Client: The target is an antibiotic biosynthesis monooxygenase from Hyphomicrobiales: MIYLVATLKIKPGSLPAINEAVADCIAGTRNEPGNISYDLFQSTTDEDTIVFVERWEDQAAIDNHFVEPHFLAWREAGSKFFLDRTIEIIEPANVKTL

The starting nanobody is: EVQLVESGGGLVQPGGSLTLSCAASGFTVSLDIMAWYRQAPGKKRELVAYITGSSGIRYMKSVKGRFTISRDNAKNSVYLQMNSLRAEDTAVYYCAASTYSHFGVYWGQGTLVTVSS

Structure prediction before any mutation:
Amino acid sequence: MIYLVATLKIKPGSLPAINEAVADCIAGTRNEPGNISYDLFQSTTDEDTIVFVERWEDQAAIDNHFVEPHFLAWREAGSKFFLDRTIEIIEPANVKTL
Amino acid sequence: EVQLVESGGGLVQPGGSLTLSCAASGFTVSLDIMAWYRQAPGKKRELVAYITGSSGIRYMKSVKGRFTISRDNAKNSVYLQMNSLRAEDTAVYYCAASTYSHFGVYWGQGTLVTVSS
């Protein structure tokens, strides 16, 4: 199981347009084989920071996600709102749910 | 400026072969996801194959075993070797890149492949 964390800085005031542009990507991604979860969050202390937190079965599932039509459409429509982006792919040594 | 230029399309008989090329500039193909898409008249653009920076490769079901995607880092280029071509492979073929150094998705202008007797 792999975590993907994408942290984005967005143009002020763009979140409503981003939410509209990303809706099909979120729905489509949750139907992809090998997606465990796919969630978008906004920072409560910085309204211009949003974070995707994603869980994937393996790297092959992530590689396929990056070429899905719904992902590419999101990248195309959303890119004009991004000021910065960091993507971390995390292969945990252990995961314990409390 | 990111630029993708496809070449190698043409007219070919069923069972024939073509090699498509995608020359990239403005980014390094070995670090990004490179894909081939195709679009037949009146149909939606569909994924044909992709290659990742980690050399992960995937093909659509109907082309697996007939098509081969490859990368030449020295030429900053991606190729699609198409063998055993069929009439249903007739389409405009597009090279695409999902780059980490630029936001968005970049497309070439397309190259026409026609498979006909």

Consultant: Every structure and binding effect discussed here is a computed prediction, not an experimental finding.

Client: Numbering sequentially along each chain, the first variant mutates the binder's CDR2 and CDR3 with T52D/T99I. How does it fare?

Consultant: The starting design has no reliable placement on the target, so neither threonine has known partners. The variant underperforms in silico, and the start remains the working design. With an added acid and a larger hydrophobic side chain, the binder is still unplaced, so contacts offer no explanation.

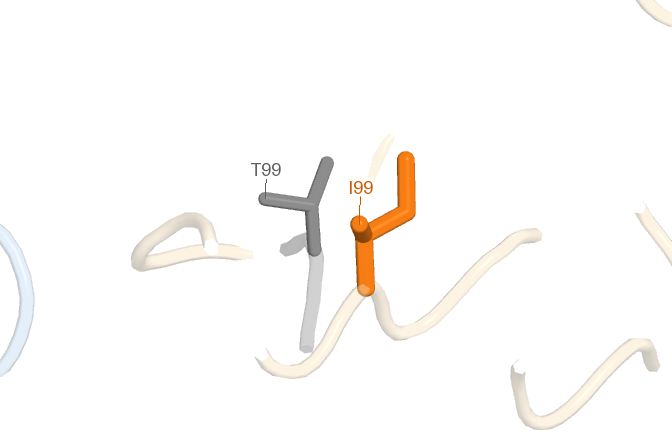
T99I is shown with no target residue near enough to draw; close-ups color old side chains gray, new ones orange and target residues blue. In every panel, a dashed line is a polar contact in that particular model; some don't hold up in repeat predictions, and the text doesn't count them.

Client: What about S98N/F103M, both in CDR3?

Consultant: A small hydroxyl becomes an amide and an aromatic ring becomes a flexible thioether, again without known contacts. The pair is predicted to be neutral. The binding mode stays unresolved, and neither mutation is kept.

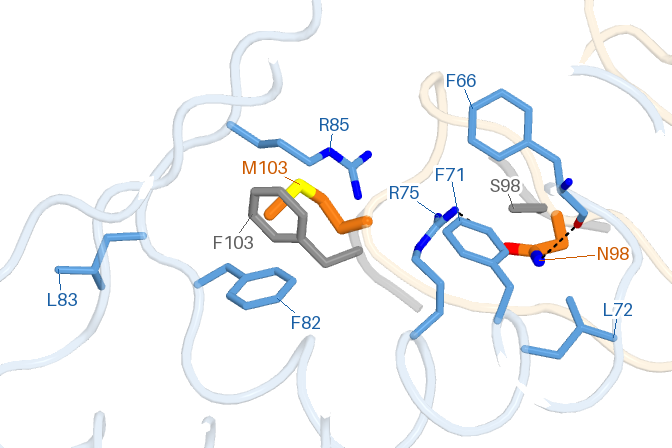
S98N/F103M is shown with target residues including F66, L72, F82 and R85.

Client: And T52Y/G104E?

Consultant: This puts a large ring in CDR2 and an acid in place of a flexible CDR3 glycine. Predicted binding is weaker than for the start, which stays. With no dependable complex before or after, the cause is unclear.

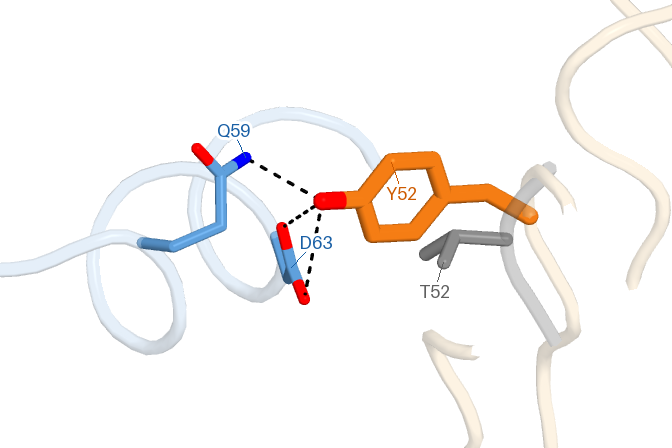
T52Y is shown beside target Q59 and D63.

Client: What does T99S/H102R do?

Consultant: It removes a methyl group and trades an imidazole for a long, positive side chain, at CDR3 positions with no established partners. The variant outperforms the start in silico and becomes the working design. A defined complex appears: the backbone of binder S99 hydrogen-bonds to target R75, and that of binder R102 to target R75 and R85. Since these bonds use the binder's main chain, the gain may come from loop shape, though neither mutation can be credited alone.

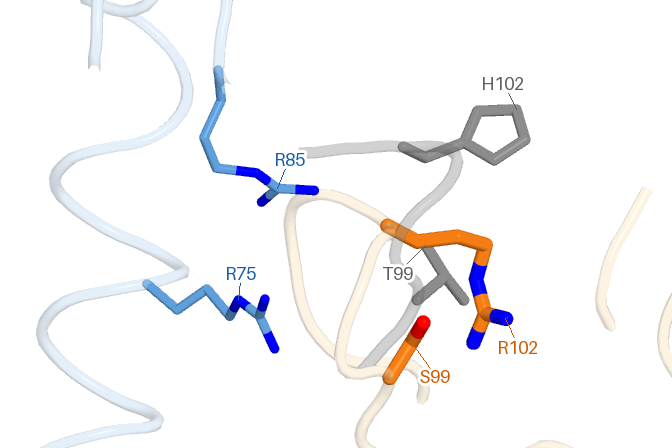
T99S/H102R is shown with target R75 and R85.

Client: Building on that, how does S101N/V105Y do?

Consultant: In CDR3, the S101 backbone hydrogen-bonds to target R85, while V105 rests against target L72, R75 and E76. Predicted binding is far weaker, and the pair is dropped. The binder no longer settles reliably on the target. Tyrosine may be too bulky for the valine's place, or asparagine may disturb the loop.

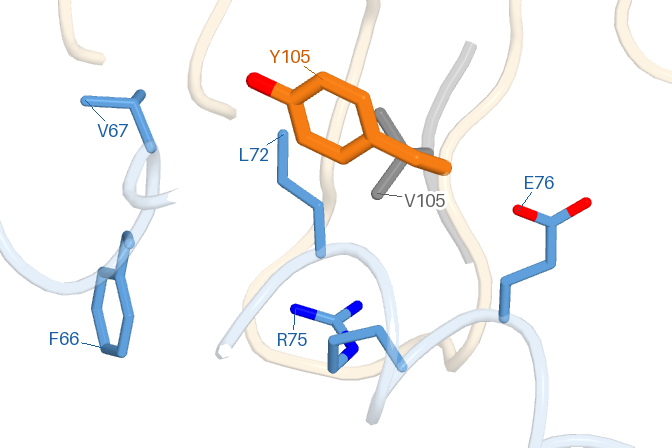
V105Y is shown with target F66, V67, L72, R75 and E76.

Client: What happens with Y50Q/Y100A?

Consultant: Y50, in CDR2, lies against target D63, N64 and V67 and hydrogen-bonds to the N64 backbone. Y100, in CDR3, hydrogen-bonds to target D63, contacts target F66 and bonds through its backbone to target R75. The change is predicted to be strongly deleterious and is not kept. No clear binding mode survives, plausibly because two rings that combine packing with hydrogen bonding disappear together.

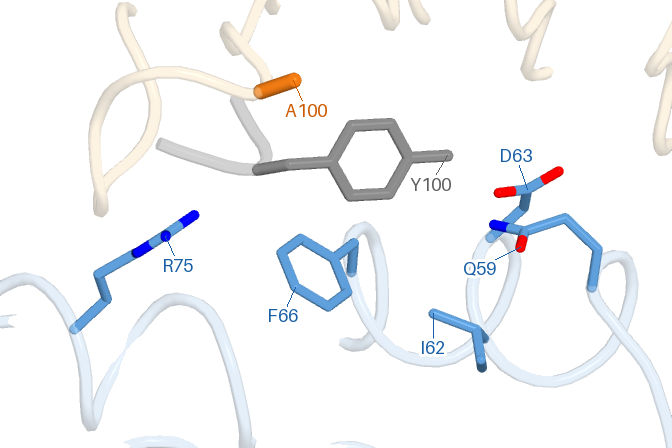
Y100A is overlaid on the earlier design's pose, near target residues including D63, F66 and R75.

Client: How about S98R/Y100H?

Consultant: Binder S98 hydrogen-bonds to the backbone of target F66, the same residue whose surface binder Y100 leans on. This variant underperforms by a wide margin in silico, leaving the working design unchanged. Its placement is uncertain. Arginine may crowd the serine's space, and the shorter histidine may fail to reach target D63.

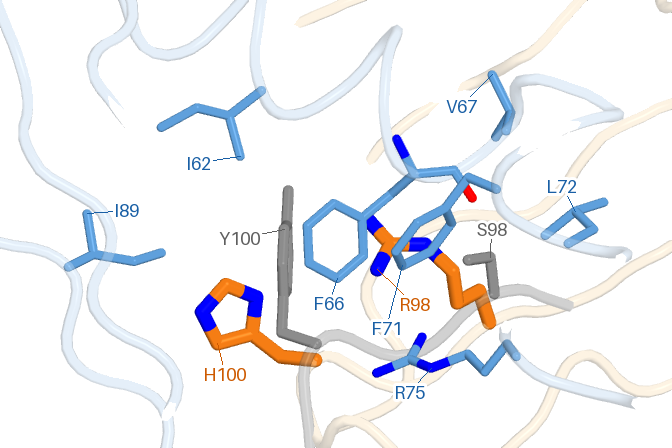
S98R/Y100H is overlaid on the earlier design's pose, near target residues including F66, V67 and R75.

Client: And Y100F/S101D?

Consultant: Binder Y100 gives up the hydroxyl that bonds to target D63, and binder S101, whose backbone meets target R85, becomes acidic. Predicted binding is weaker, so both are left behind. The model yields no trustworthy complex, and so no evidence of a salt bridge to target R85. The missing hydroxyl could matter, but the aspartate confounds that reading.

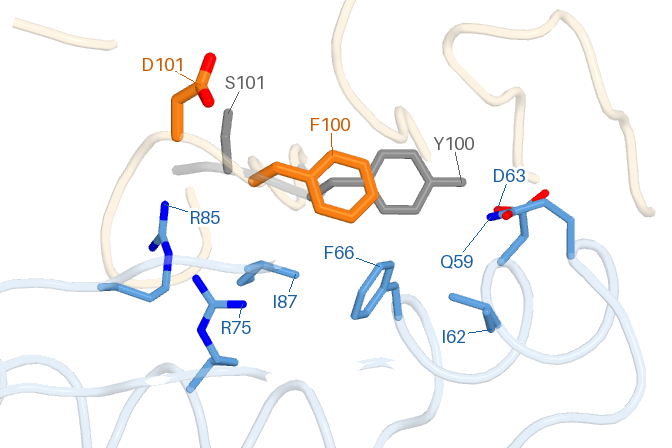
Y100F/S101D is shown with target residues including D63, F66 and R85.

Client: What is the prediction for Y50I/Y100T?

Consultant: Beta-branched residues replace the tyrosines that cover target D63, N64, F66 and V67. The variant underperforms badly in silico and is discarded. It has no settled orientation, and I infer that short branched side chains cannot span the helix surface as the rings do.

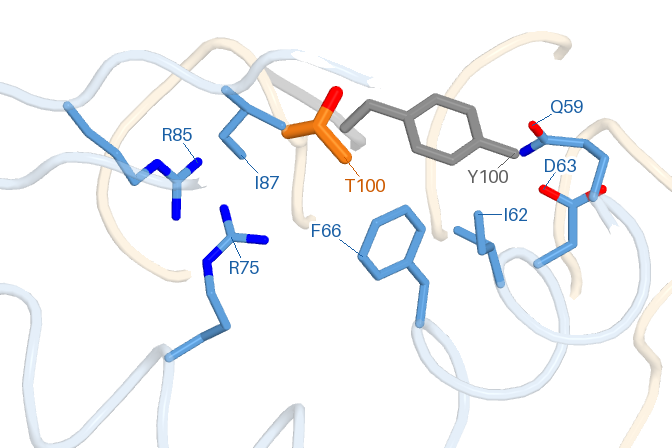
Y100T is shown with target residues including D63, F66 and R75.

Client: How does S98N/F103Y compare?

Consultant: Binder S98 bonds to the target F66 backbone, and binder F103 sits against target F82, D84 and R85. The pair is predicted to be deleterious and is not carried forward. New contacts cannot be assigned with confidence. Both mutations add polar bulk, which may fit poorly now that there is a defined interface to disturb.

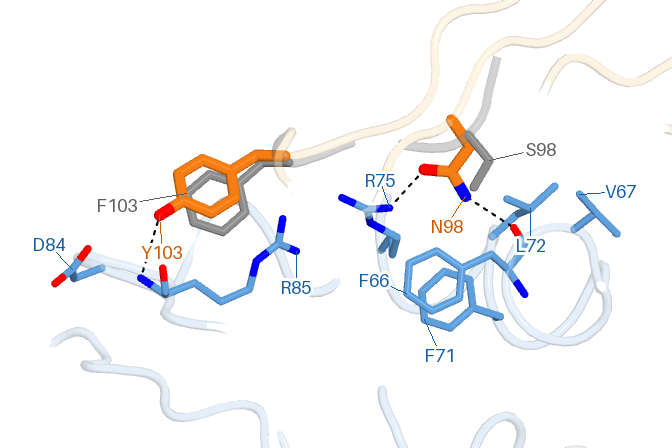
S98N/F103Y is shown with target residues including F66, D84 and R85.

Client: What about S101W/R102E?

Consultant: Both original binder residues bond through their backbones to target R85, and R102 also to target R75. Predicted binding is weaker, and the working design stands. An acid near two target arginines sounds attractive, but the complex becomes ill-defined. The charge reversal or the large indole may upset the loop shape behind those bonds.

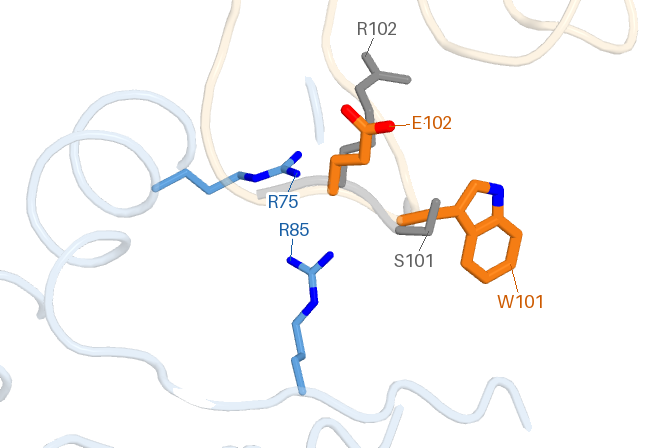
S101W/R102E is shown with target R75 and R85.

Client: And Y50W/F103R?

Consultant: Binder Y50 meets the target helix around N64, while binder F103 touches target F82, D84 and R85. These mutations are predicted to be highly deleterious, and neither stays. The binder loses its defined placement. Tryptophan is wider than tyrosine and lacks its hydroxyl, and the new arginine may be repelled by target R85.

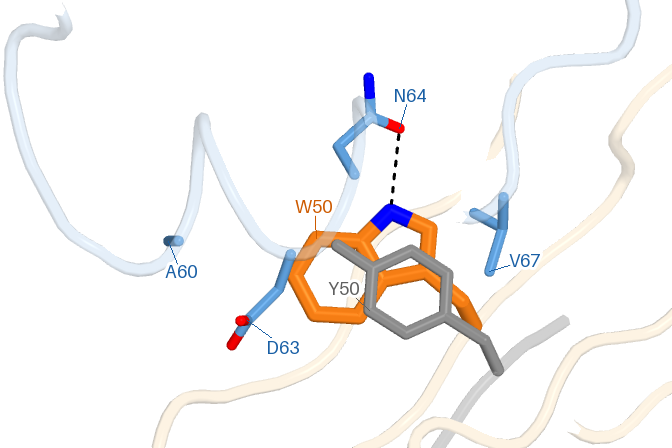
Y50W is shown with target A60, D63, N64 and V67.

Client: What does S98I/V105T do?

Consultant: Binder S98 loses the hydroxyl that bonds to the target F66 backbone, and binder V105, against target L72, R75 and E76, gains one. Predicted binding is stronger, making this the working design. Binder I98 now nestles against target F66 and V67, while T105 keeps only target L72. Binder Y50 bonds to target N64 itself instead of its backbone, binder R58 gains packing there, and framework W107 loses a hydrogen bond to target E76. Covering the hydrophobic patch with isoleucine plausibly outweighs the losses, although the two mutations are not separated.

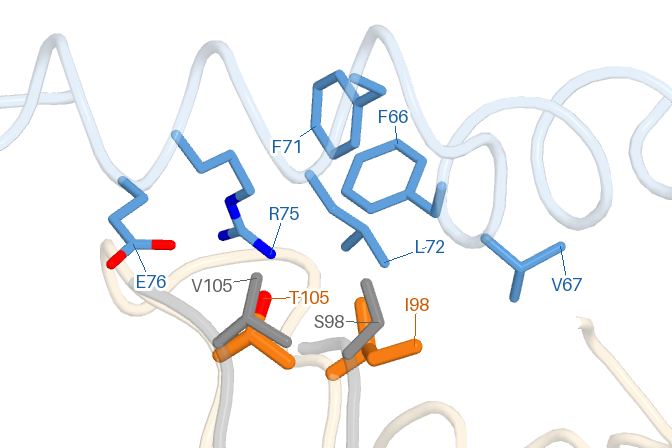
S98I/V105T is shown with target residues including F66, V67, L72 and E76.

Client: From there, how does R58S/S99N fare?

Consultant: R58, in CDR2, both lies against and hydrogen-bonds to target N64, and the binder's S99 backbone bonds to target R75. The variant underperforms in silico and is set aside. Binder N99 preserves the backbone bond, but S58 makes no lasting contact, and binder Y50 loses its bond to target N64. Weaker engagement of that asparagine is the likely cost.

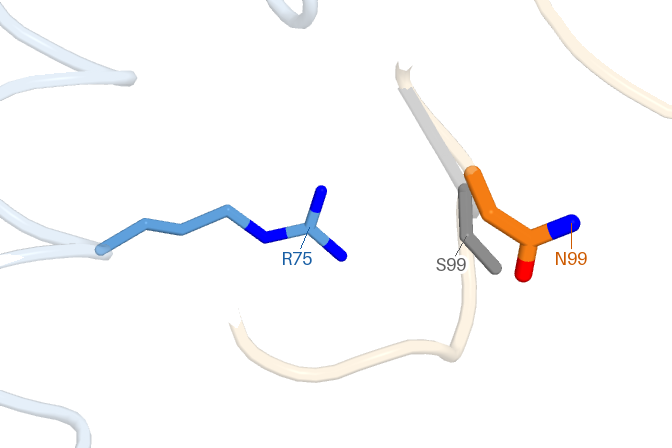
S99N is shown with target R75.

Client: How about I98V/F103H?

Consultant: Binder I98 contacts target F66 and V67, and binder F103 now leans on target R85. Predicted binding is much weaker, so the working design holds. Binder V98 still touches both partners and adds target L72, but H103 has no stable contact, and binder Y50 loses its bond to target N64. The contacts suggest that the smaller, more polar histidine is a poor substitute, without clearing the valine.

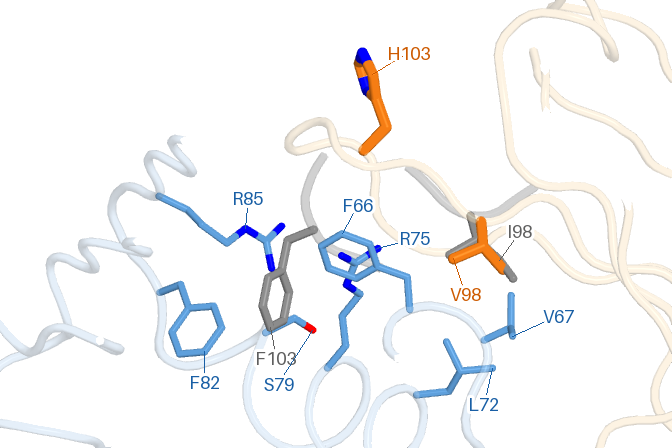
I98V/F103H is shown with target residues including F66, V67, L72 and R85.

Client: What happens with I33L/Y50R?

Consultant: I33, in CDR1, touches target D63 and F66. Binder Y50 covers target D63, N64 and V67, with a hydrogen bond to N64. The pair is predicted to be deleterious and is dropped. Binder L33 touches target D63 and V67, while R50 keeps the bond to target N64 but packs only against V67. Binder S54 and S55 gain contacts around target Q59, A60 and D63, yet binder R58 loses its hydrogen bond to target N64. The additions apparently fail to repay that bond and the ring's broad coverage.

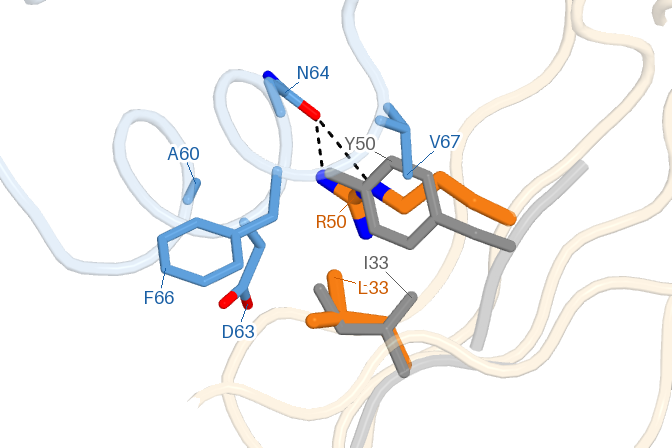
I33L/Y50R is shown with target A60, D63, N64, F66 and V67.

Client: And S101P/F103W?

Consultant: In the working design, S101 only grazes target R85, while F103 rests on it. The variant underperforms severely in silico and is not retained. No dependable arrangement emerges. Proline restricts the backbone and removes its amide hydrogen, and tryptophan needs more room, so either could displace CDR3.

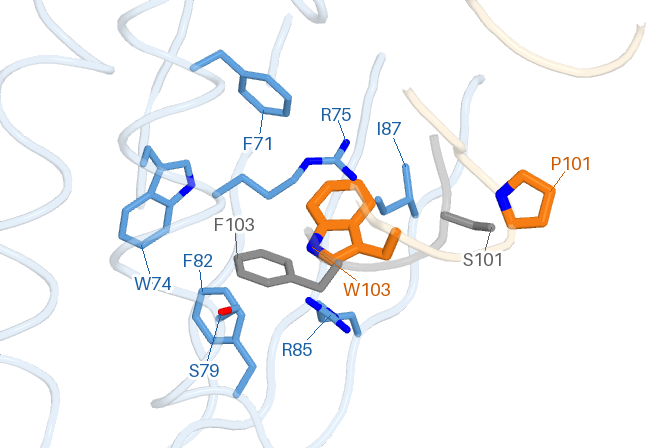
S101P/F103W is shown with target residues including R75, S79, F82 and R85.

Client: What about T52L/Y100F?

Consultant: Binder T52 touches target D63, and binder Y100 hydrogen-bonds to that aspartate while contacting target F66. Predicted binding is far weaker, and neither mutation is kept. The binder's position becomes uncertain. Both changes remove a hydroxyl near target D63, possibly leaving its charge in unfavorably greasy surroundings.

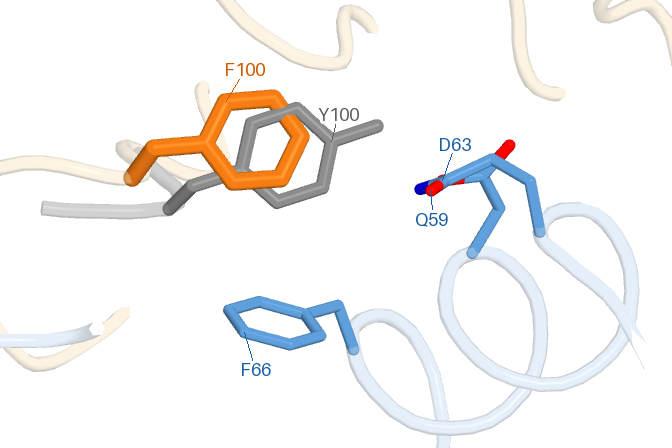
Y100F is overlaid on the earlier design's pose, with target Q59, D63 and F66.

Client: How does V29I/G104E do?

Consultant: V29, in CDR1, has no persistent target contact, and binder G104 just brushes target R75. The pair is predicted to be beneficial and joins the working design. Neither new residue contacts the target steadily. Binder Y50 adds a bond to the target N64 backbone, while binder T105 leaves target L72. These contacts do not really explain the gain, which may be an indirect effect on loop shape. G104E also appears in the underperforming T52Y/G104E, so the accompanying mutation or the background seems to matter.

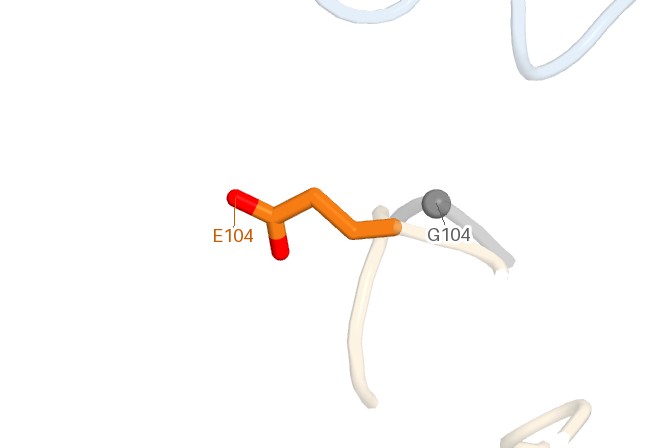
G104E is shown with no target residue near enough to draw.

Client: Which design is best overall?

Consultant: The one carrying V29I/S98I/T99S/H102R/G104E/V105T, which has a confidently modelled interface and far stronger predicted binding than the start: EVQLVESGGGLVQPGGSLTLSCAASGFTISLDIMAWYRQAPGKKRELVAYITGSSGIRYMKSVKGRFTISRDNAKNSVYLQMNSLRAEDTAVYYCAAISYSRFETYWGQGTLVTVSS

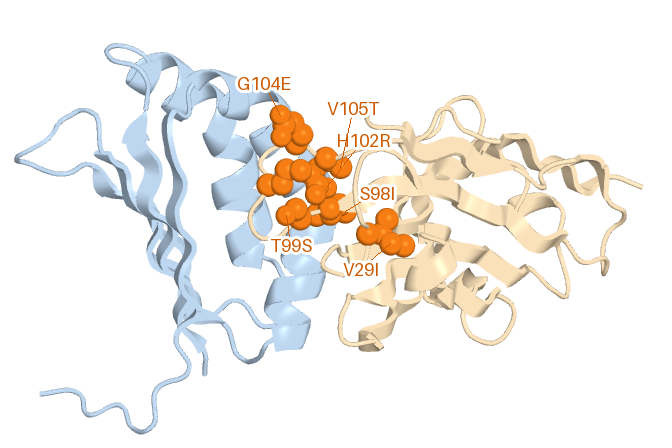
The whole final complex shows the target in pale blue and the binder in pale orange, with side chains that differ from the start as orange spheres.

Client: So what does this target want from a binder?

Consultant: The predictions favor side chains that both pack and hydrogen-bond along the helix bearing target D63 and N64. Binder Y50, Y100 and R58 do this, with the small T52 alongside. The hydrophobic patch of target F66, V67 and L72 favors a nonpolar partner such as binder I98. The framework helps too: binder L47 meets target V67, binder Y37 bonds to that residue's backbone, and binder W107 covers target L72.

At target R75 and R85, the predictions favor main-chain hydrogen bonds from binder positions 99 to 101, with serines flanking the tyrosine. They also favor phenylalanine at binder position 103, against target S79, F82 and R85.

On the binder, they argue against replacing either interface tyrosine at 50 or 100, even with another aromatic, or shortening R58. They also disfavor changing T52, S101 or F103 once the interface has formed, or putting a larger polar residue at 98. Every variant pairs two mutations, so these preferences for single positions remain inferences.